# A nanobody against Erysiphe profilin

The surface that this nanobody covers on profilin, an actin-binding protein from the fungus Erysiphe, is mostly helical. Small residues leave stretches of backbone open to approach, with aromatic, aliphatic and charged side chains standing nearby.

Target sequence: MSWQRALLGSGHVDLATIVGFEDQAIWASSKGFVPSADEIKEIISGLKQTNLDKLRVDGLYIAGERYVLTKSEDRTLIVRKGKEGVVIVKSKKAILIAHYNESMLATNCSFIVEGLADYLEKQGY

Starting nanobody: QVQLQESGGGLVQPGGSLRLSCAASGRTEPFLIDGWFRQAPGKGREFVASIRWFDGKTDYTDSVKGRFTISRDNAKNTMYLQMNNLKPEDTATYYCARSRSYSNTRDPEKYDHWGQGTQVTVSS

Predicted structure:
């Protein structure tokens, strides 16, 4: 999908997965960065701001790796594991899940993912 | 911080062609739009063309439509402006620029980083 390639081509995202919000189907994913169905449900619960206290205690698992919740605001979750992390942003119809590595910055990754989410909403997604 | 460097300007006869390049180097901040602007002596910077990162959608000022083509090579982190059928009124210093906003992309005040400019002169 061209949206996953756009994220990866930004230079601020090294792994990306795009999930349909309604059907929870994976529309595109990077190799080795495929959330399980249970992980997707937890991501959606976090985006709805349900059970945030549980997420803060248990962490959020993505593709089998545990991340610590550092931000939950509006349509966005940011989670970290050391110097790397994941930015998750919901558009109307998609969940954008973007990993940044230790040579990247969470703020730059967030800017790119939020920008794509805004673009998708203008396109009806 | 990002550094933008234009190249490919020069002197050309009317009807001729030039290809401008804009190479980005240094520590890169994220952006959403690449643009080209031009400035003739005694005038403000005029929008020429822009290209959107996520889908490659382009925009052109009316006076260059059908003659100029903006494109991008993401692997080389380089933007291009192919200028065909050049006219004397295209004479200007051409600047590349980057914007962190995909709205109002014709407005130079929405662009955060600018190159130093390359001169294009169309003269017989």
């Amino acid at each position: 999908m061209s949206w996953q390639r756009a994220l990866l081509g930004s230079g601020h995202v090294d792994l990306a997965t795009i999930v349909g919000f309604e059907d929870q189907a994976i529309w595109a994913s990077s190799k080795g960065f495929v959330p399980s169905a249970d992980e997707i449900k937890e991501i959606i619960s976090g985006l709805k701001q349900t059970n945030l206290d549980k997420l803060r205690v248990d962490g959020l698992y993505i593709a089998g790796e545990r991340y610590v919740l550092t931000k939950s605001e509006d349509r966005t979750l940011i989670v970290r594991k050391g110097k790397e992390g994941v930015v998750i942003v919901k558009s109307k119809k998609a969940i954008l899940i973007a990993h940044y590595n230790e040579s990247m910055l969470a703020t730059n990754c967030s800017f790119i993912v939020e920008g794509l989410a805004d673009y998708l909403e203008k396109q009806g997604y | 911080q990002v550094q933008l460097q234009e190249s490919g300007g020069g002197l050309v006869q009317p009807g001729g062609s030039l290809r401008l390049s804009c190479a980005a180097s240094g520590r890169t901040e994220p952006f959403l739009i690449d643009g080209w602007f031009r400035q003739a002596p005694g005038k403000g910077r005029e929008f020429v063309a822009s290209i959107r990162w996520f889908d490659g959608k382009t925009d052109y000022t009316d006076s260059v439509k059908g003659r100029f083509t903006i494109s991008r090579d993401n692997a080389k982190n380089t933007m291009y402006l192919q200028m065909n059928n050049l006219k004397p009124e295209d004479t200007a210093t051409y600047y590349c620029a980057r914007s962190r906003s995909y709205s109002n992309t014709r407005d130079p005040e929405k662009y955060d980083h600018w190159g130093q400019g390359t001169q294009v002169t169309v003269s017989s």

Every structure and binding outcome described here comes from computation, not from experiment. Residues are numbered sequentially along each chain, without an antibody numbering scheme. Each candidate is made by mutating the parent, the best nanobody so far, and is compared with it.

In the starting model, the binder's CDR1 sets P30 against target H12, N108, F111 and I112. Binder L32, also in CDR1, and R100, in CDR3, both meet target F111. In CDR2, W53 covers target G9 and S10, while F54 lies across target A6, G115, L116 and Y119. Binder R52 and D55 also touch that tyrosine, and D55 forms a hydrogen bond with it.

1. The candidate carrying W53L in CDR2 and Y102L in CDR3 outperforms the parent in predicted binding. Leucine at 53 keeps the contact with target S10 but gives up G9. At 102, tyrosine grazes target G115, Y119 and K122, whereas leucine brushes only Y119. Smaller side chains may let the loops settle more easily against the helices, although this comparison cannot divide the credit. Both mutations are carried forward.

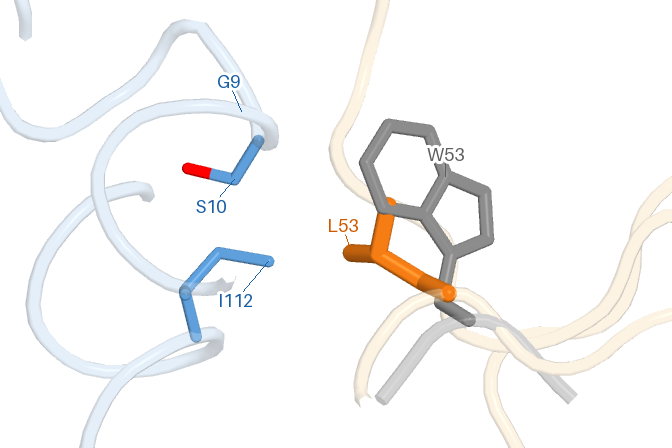
W53L is shown near target G9, S10 and I112, with the old side chain gray, the new one orange and the target's residues blue. Each close-up shows one of several predicted models, with close polar atoms joined by dashes; the discussion ignores those that don't recur across predictions.

2. As a result of R100W in CDR3, predicted affinity falls sharply. The parent's arginine rests against target F111, but the candidate has no reliable modelled placement. A rigid indole may be unable to follow the flexible arginine's path to that ring.

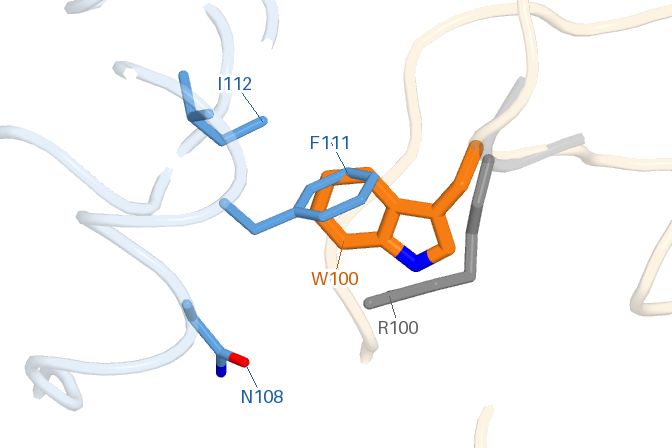
R100W is overlaid on the parent's pose near target N108, F111 and I112.

3. Following I33V in CDR1, the binder is expected to hold the target more tightly. Neither side chain makes a lasting contact with profilin, so the contacts do not explain the gain. Trimming a carbon might adjust the loop that presents binder P30 and L32. This candidate becomes the parent.

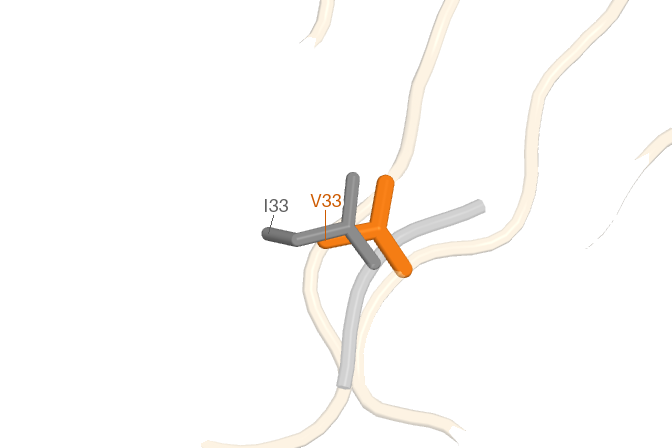
I33V is shown with no target residue close enough to draw.

4. The candidate with F54I in CDR2 falls far short of the parent in predicted binding. In the parent, phenylalanine spans target I112, G115, L116 and Y119; with isoleucine, the bound arrangement is uncertain. A flat ring plausibly fits the space over the target's glycine better than a shorter, branched side chain.

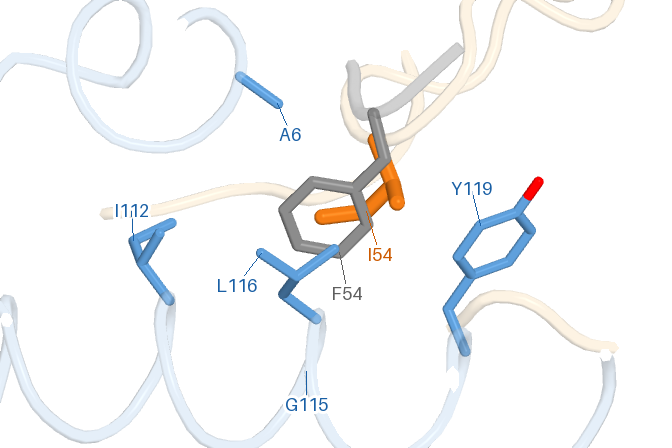
F54I is shown among target A6, I112, G115, L116 and Y119.

5. With F54E, computed affinity drops steeply. The ring that covers target G115 and its neighbours is gone, and no dependable complex emerges. Glutamate would bring a charge into a largely nonpolar patch, probably with little to repay the loss of its surrounding water.

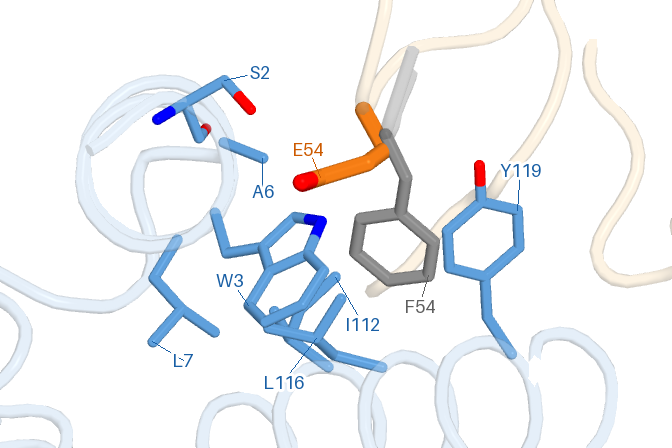
F54E is superimposed on the parent's pose, with target residues including A6, I112, L116 and Y119.

6. Following P30H in CDR1, the binder is predicted to bind much less tightly. Proline nestles against target H12, N108, F111 and I112, while histidine's contacts cannot be assigned with confidence. The mutation adds bulk and polarity and frees the backbone, any of which could spoil the fit.

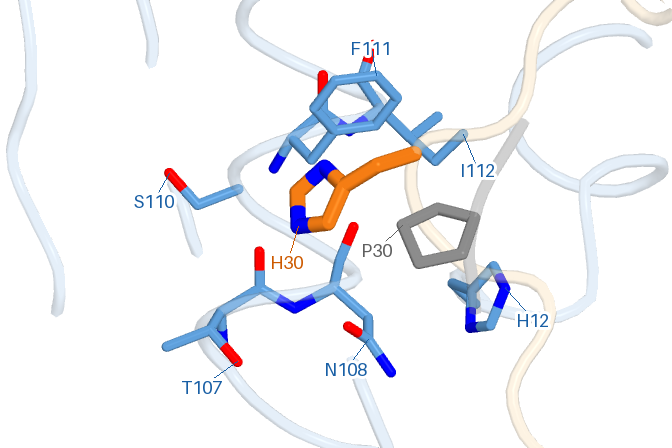
P30H is overlaid on the parent's pose, with target residues including H12, N108, F111 and I112.

7. The candidate combining L32Y in CDR1 with L53D in CDR2 greatly underperforms the parent in modelled binding. The parent's leucines touch target F111 and S10 respectively, and the candidate finds no convincing position on profilin. Crowding by tyrosine or partial burial of aspartate could be responsible, but their effects cannot be separated.

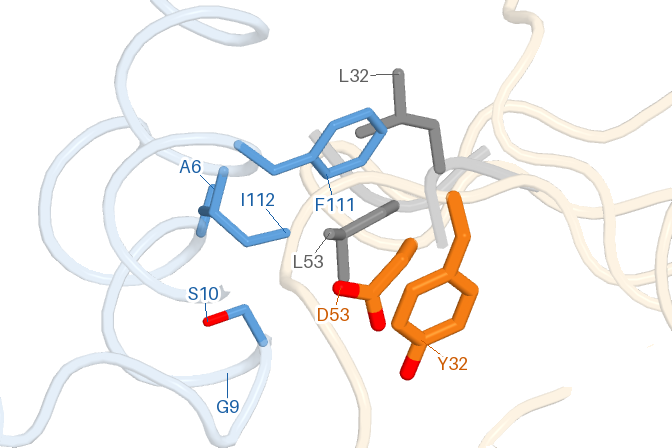
L32Y and L53D are laid onto the parent's pose near target A6, G9, S10, F111 and I112.

8. As a result of R100I, expected affinity decreases greatly. Arginine's contact with target F111 gives way to an unresolved interface. Hydrophobicity alone seems insufficient here, perhaps because isoleucine lacks both the reach and the flat, cationic tip that suit arginine to an aromatic partner.

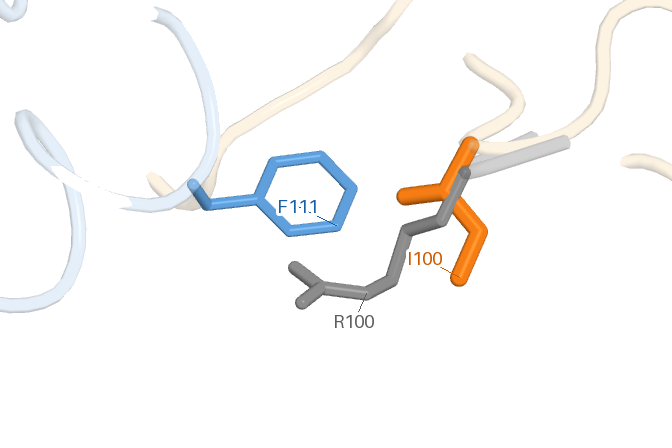
R100I is shown beside target F111.

9. Following F54L, the binder is expected to attach far more weakly. The parent's packing around target G115 and L116 has no trustworthy counterpart in the candidate. Leucine is nonpolar and branches farther from the backbone than isoleucine, so their shared result suggests that the ring's shape matters.

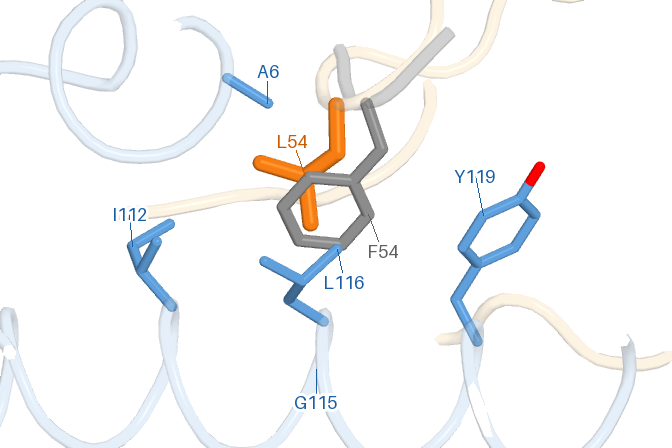
F54L is shown with target A6, I112, G115, L116 and Y119.

10. The L53W candidate, which restores the starting residue, underperforms the parent in predicted binding. Tryptophan reaches target A6 and I112 as well as S10, the residue that leucine touches. Broader contact is therefore no guarantee of a better fit, and the indole may cost something to accommodate. This reversal isolates a preference for leucine over tryptophan in the current parent.

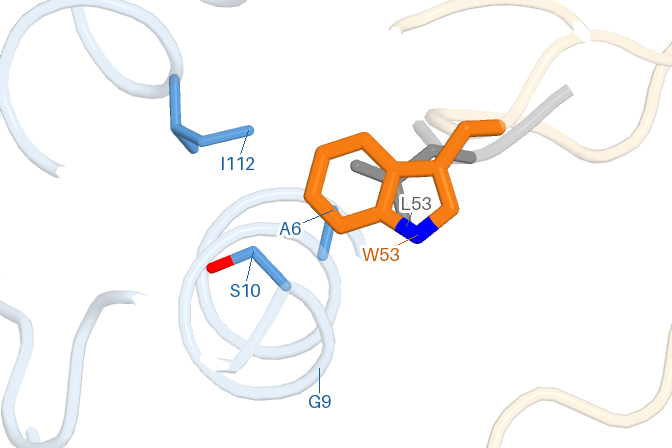
L53W is shown near target A6, G9, S10 and I112.

11. With R100S, computed affinity declines steeply. Serine still touches target F111, as arginine does, so the identity of the partner does not explain the loss. Together with the tryptophan and isoleucine results, it suggests that arginine's length, charge or influence on CDR3 shape is important.

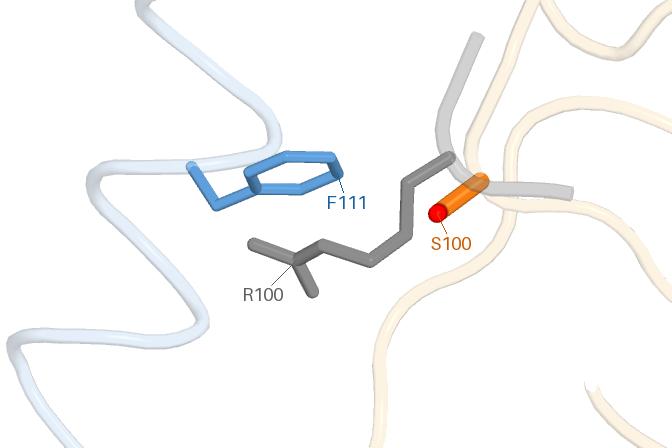
R100S is shown next to target F111.

12. Following N104G in CDR3, the binder is predicted to bind about as tightly as the parent. Neither residue is in steady contact with profilin, and the asparagine side chain appears dispensable. The mutation is not carried forward.

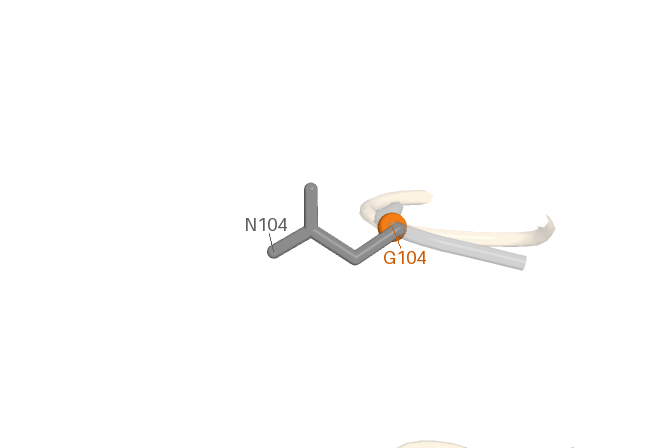
N104G is shown without target residues, none being near enough to draw.

13. The candidate with L53Y and F54Y in CDR2 trails far behind the parent in predicted binding. Where leucine simply touches target S10, Y53 packs against A6 and S10 and hydrogen-bonds to their backbone. Y54 keeps the contacts with target G115, L116 and Y119, adds A6, and exchanges packing on I112 for a hydrogen bond to its backbone. The new bonds may fail to repay the cost of added bulk and of stripping water from the hydroxyls, though neither mutation can be blamed alone.

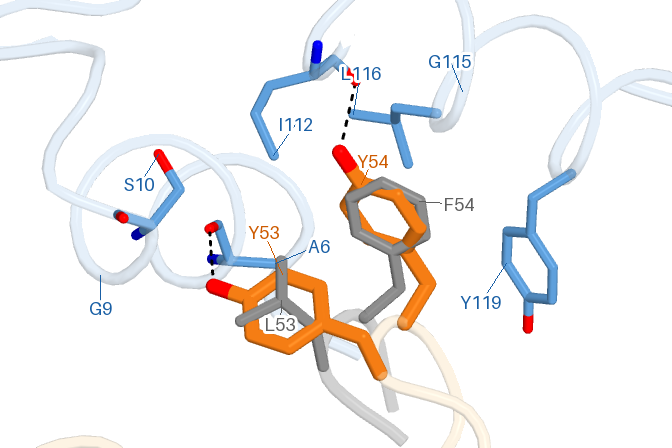
L53Y and F54Y are shown with target residues including A6, S10, I112, G115 and Y119.

14. As a result of N104L, predicted affinity increases. Leucine, like asparagine, makes no persistent contact with profilin, but nearby binder L102 now packs against target D118 and K122. The effect is probably indirect: leucine may favor a CDR3 conformation that neither asparagine nor glycine encourages. This candidate becomes the parent.

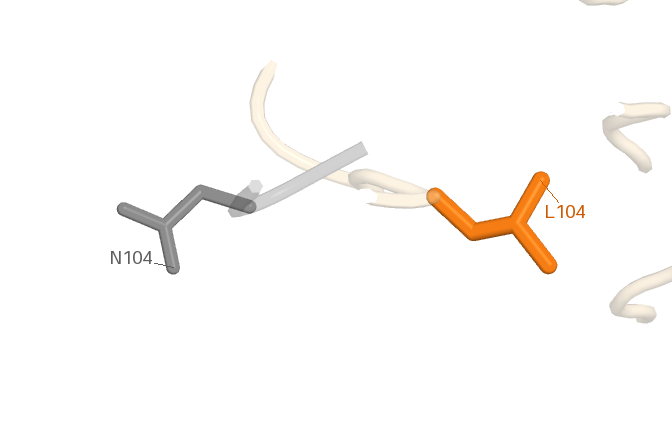
N104L is shown with the old binder laid onto the new pose and no target residue close enough to draw.

15. Following L32R in CDR1 and D55Q in CDR2, the binder is expected to bind much more loosely. In the parent, L32 meets target F111, and D55 both packs against and hydrogen-bonds to target Y119. The candidate cannot be placed reliably. Charging a nonpolar contact or lengthening a hydrogen-bonding side chain could each be harmful, and the pairing leaves the cause open.

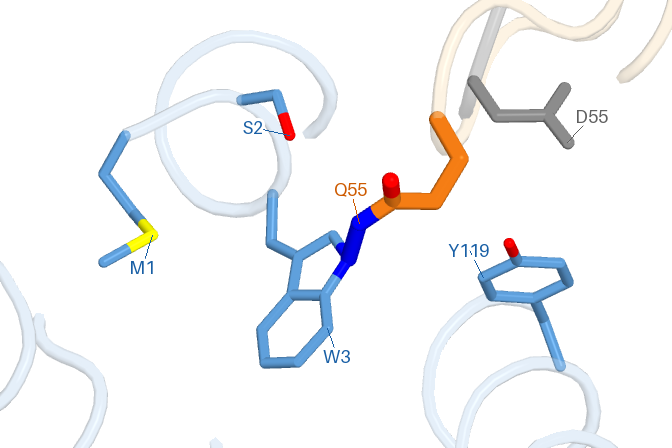
D55Q is shown with target M1, S2, W3 and Y119.

16. The F54V candidate underperforms the parent in modelled binding. Valine retains target L116 and Y119 but loses I112 and G115, consistent with a side chain too short to cover the patch. The loss is milder than with isoleucine or leucine, but the parent has since changed, so valine is not necessarily the better substitute.

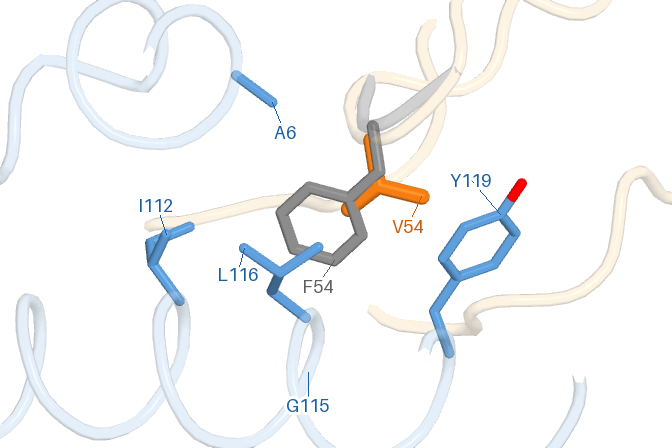
F54V is shown among target A6, I112, G115, L116 and Y119.

17. As a result of L102F in CDR3, predicted affinity falls greatly. Leucine lies against target D118, Y119 and K122, probably using the tyrosine ring and the carbon stems of the charged residues. With phenylalanine, no well-defined complex is obtained. A larger, rigid ring may not fit there, a reading compatible with the earlier replacement of tyrosine at this position.

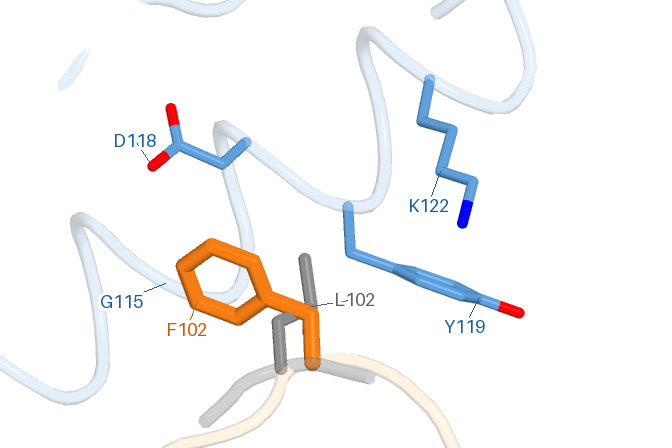
L102F is shown near target G115, D118, Y119 and K122.

18. Following F54P in CDR2 and S103K in CDR3, the binder is predicted to hold profilin far less tightly. The parent's F54 covers the patch around target G115, whereas S103 has no stable target contact, and the candidate's own contacts remain uncertain. Losing the ring while constraining the backbone is a plausible cause, given the other mutations at 54, but the lysine may also contribute.

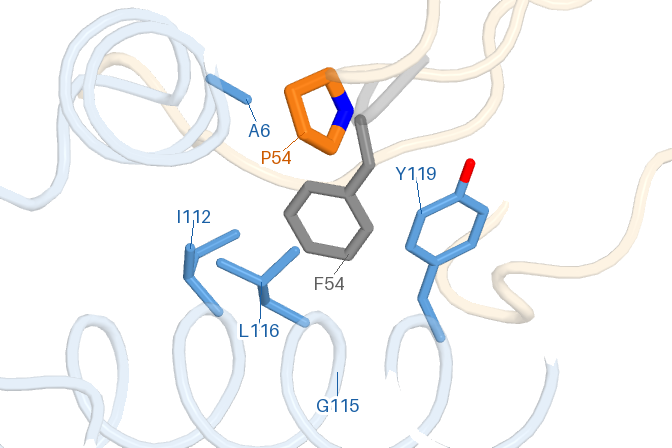
F54P is overlaid on the parent's pose near target A6, I112, G115, L116 and Y119.

The best design is candidate 14, which carries I33V, W53L, Y102L and N104L. Its predicted binding is far better than that of the starting nanobody, and its interface is modelled with moderate confidence.

Final sequence: QVQLQESGGGLVQPGGSLRLSCAASGRTEPFLVDGWFRQAPGKGREFVASIRLFDGKTDYTDSVKGRFTISRDNAKNTMYLQMNNLKPEDTATYYCARSRSLSLTRDPEKYDHWGQGTQVTVSS

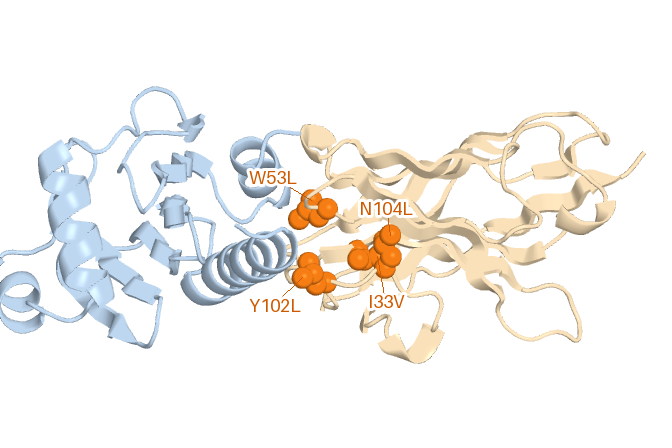
The final complex is shown with the target pale blue, the binder pale orange and the side chains that differ from the start as orange spheres.

On this surface of profilin, the predictions favor a phenylalanine at binder position 54, spread over target I112, G115, L116 and Y119. Around target F111 they favor a compact proline at binder position 30 and a long, cationic arginine at 100. Leucine is preferred to the aromatic residues tried at 53, beside target S10, and at 102, against target D118, Y119 and K122. Binder L32 on target F111 and binder D55, hydrogen-bonded to target Y119, seem worth keeping, although each is changed only in a paired mutation. The final model also places binder R27 on target L105 and framework N74 on target G9, both untested. Away from direct contact, binder V33 and L104 help, presumably through loop shape.

The predictions disfavor aliphatic or acidic replacements for the ring at 54, substitutes for the arginine at 100, histidine at 30, and extra aromatic bulk at 53 or 102. They appear to reward a close, mostly nonpolar fit more than larger side chains or additional hydrogen bonds.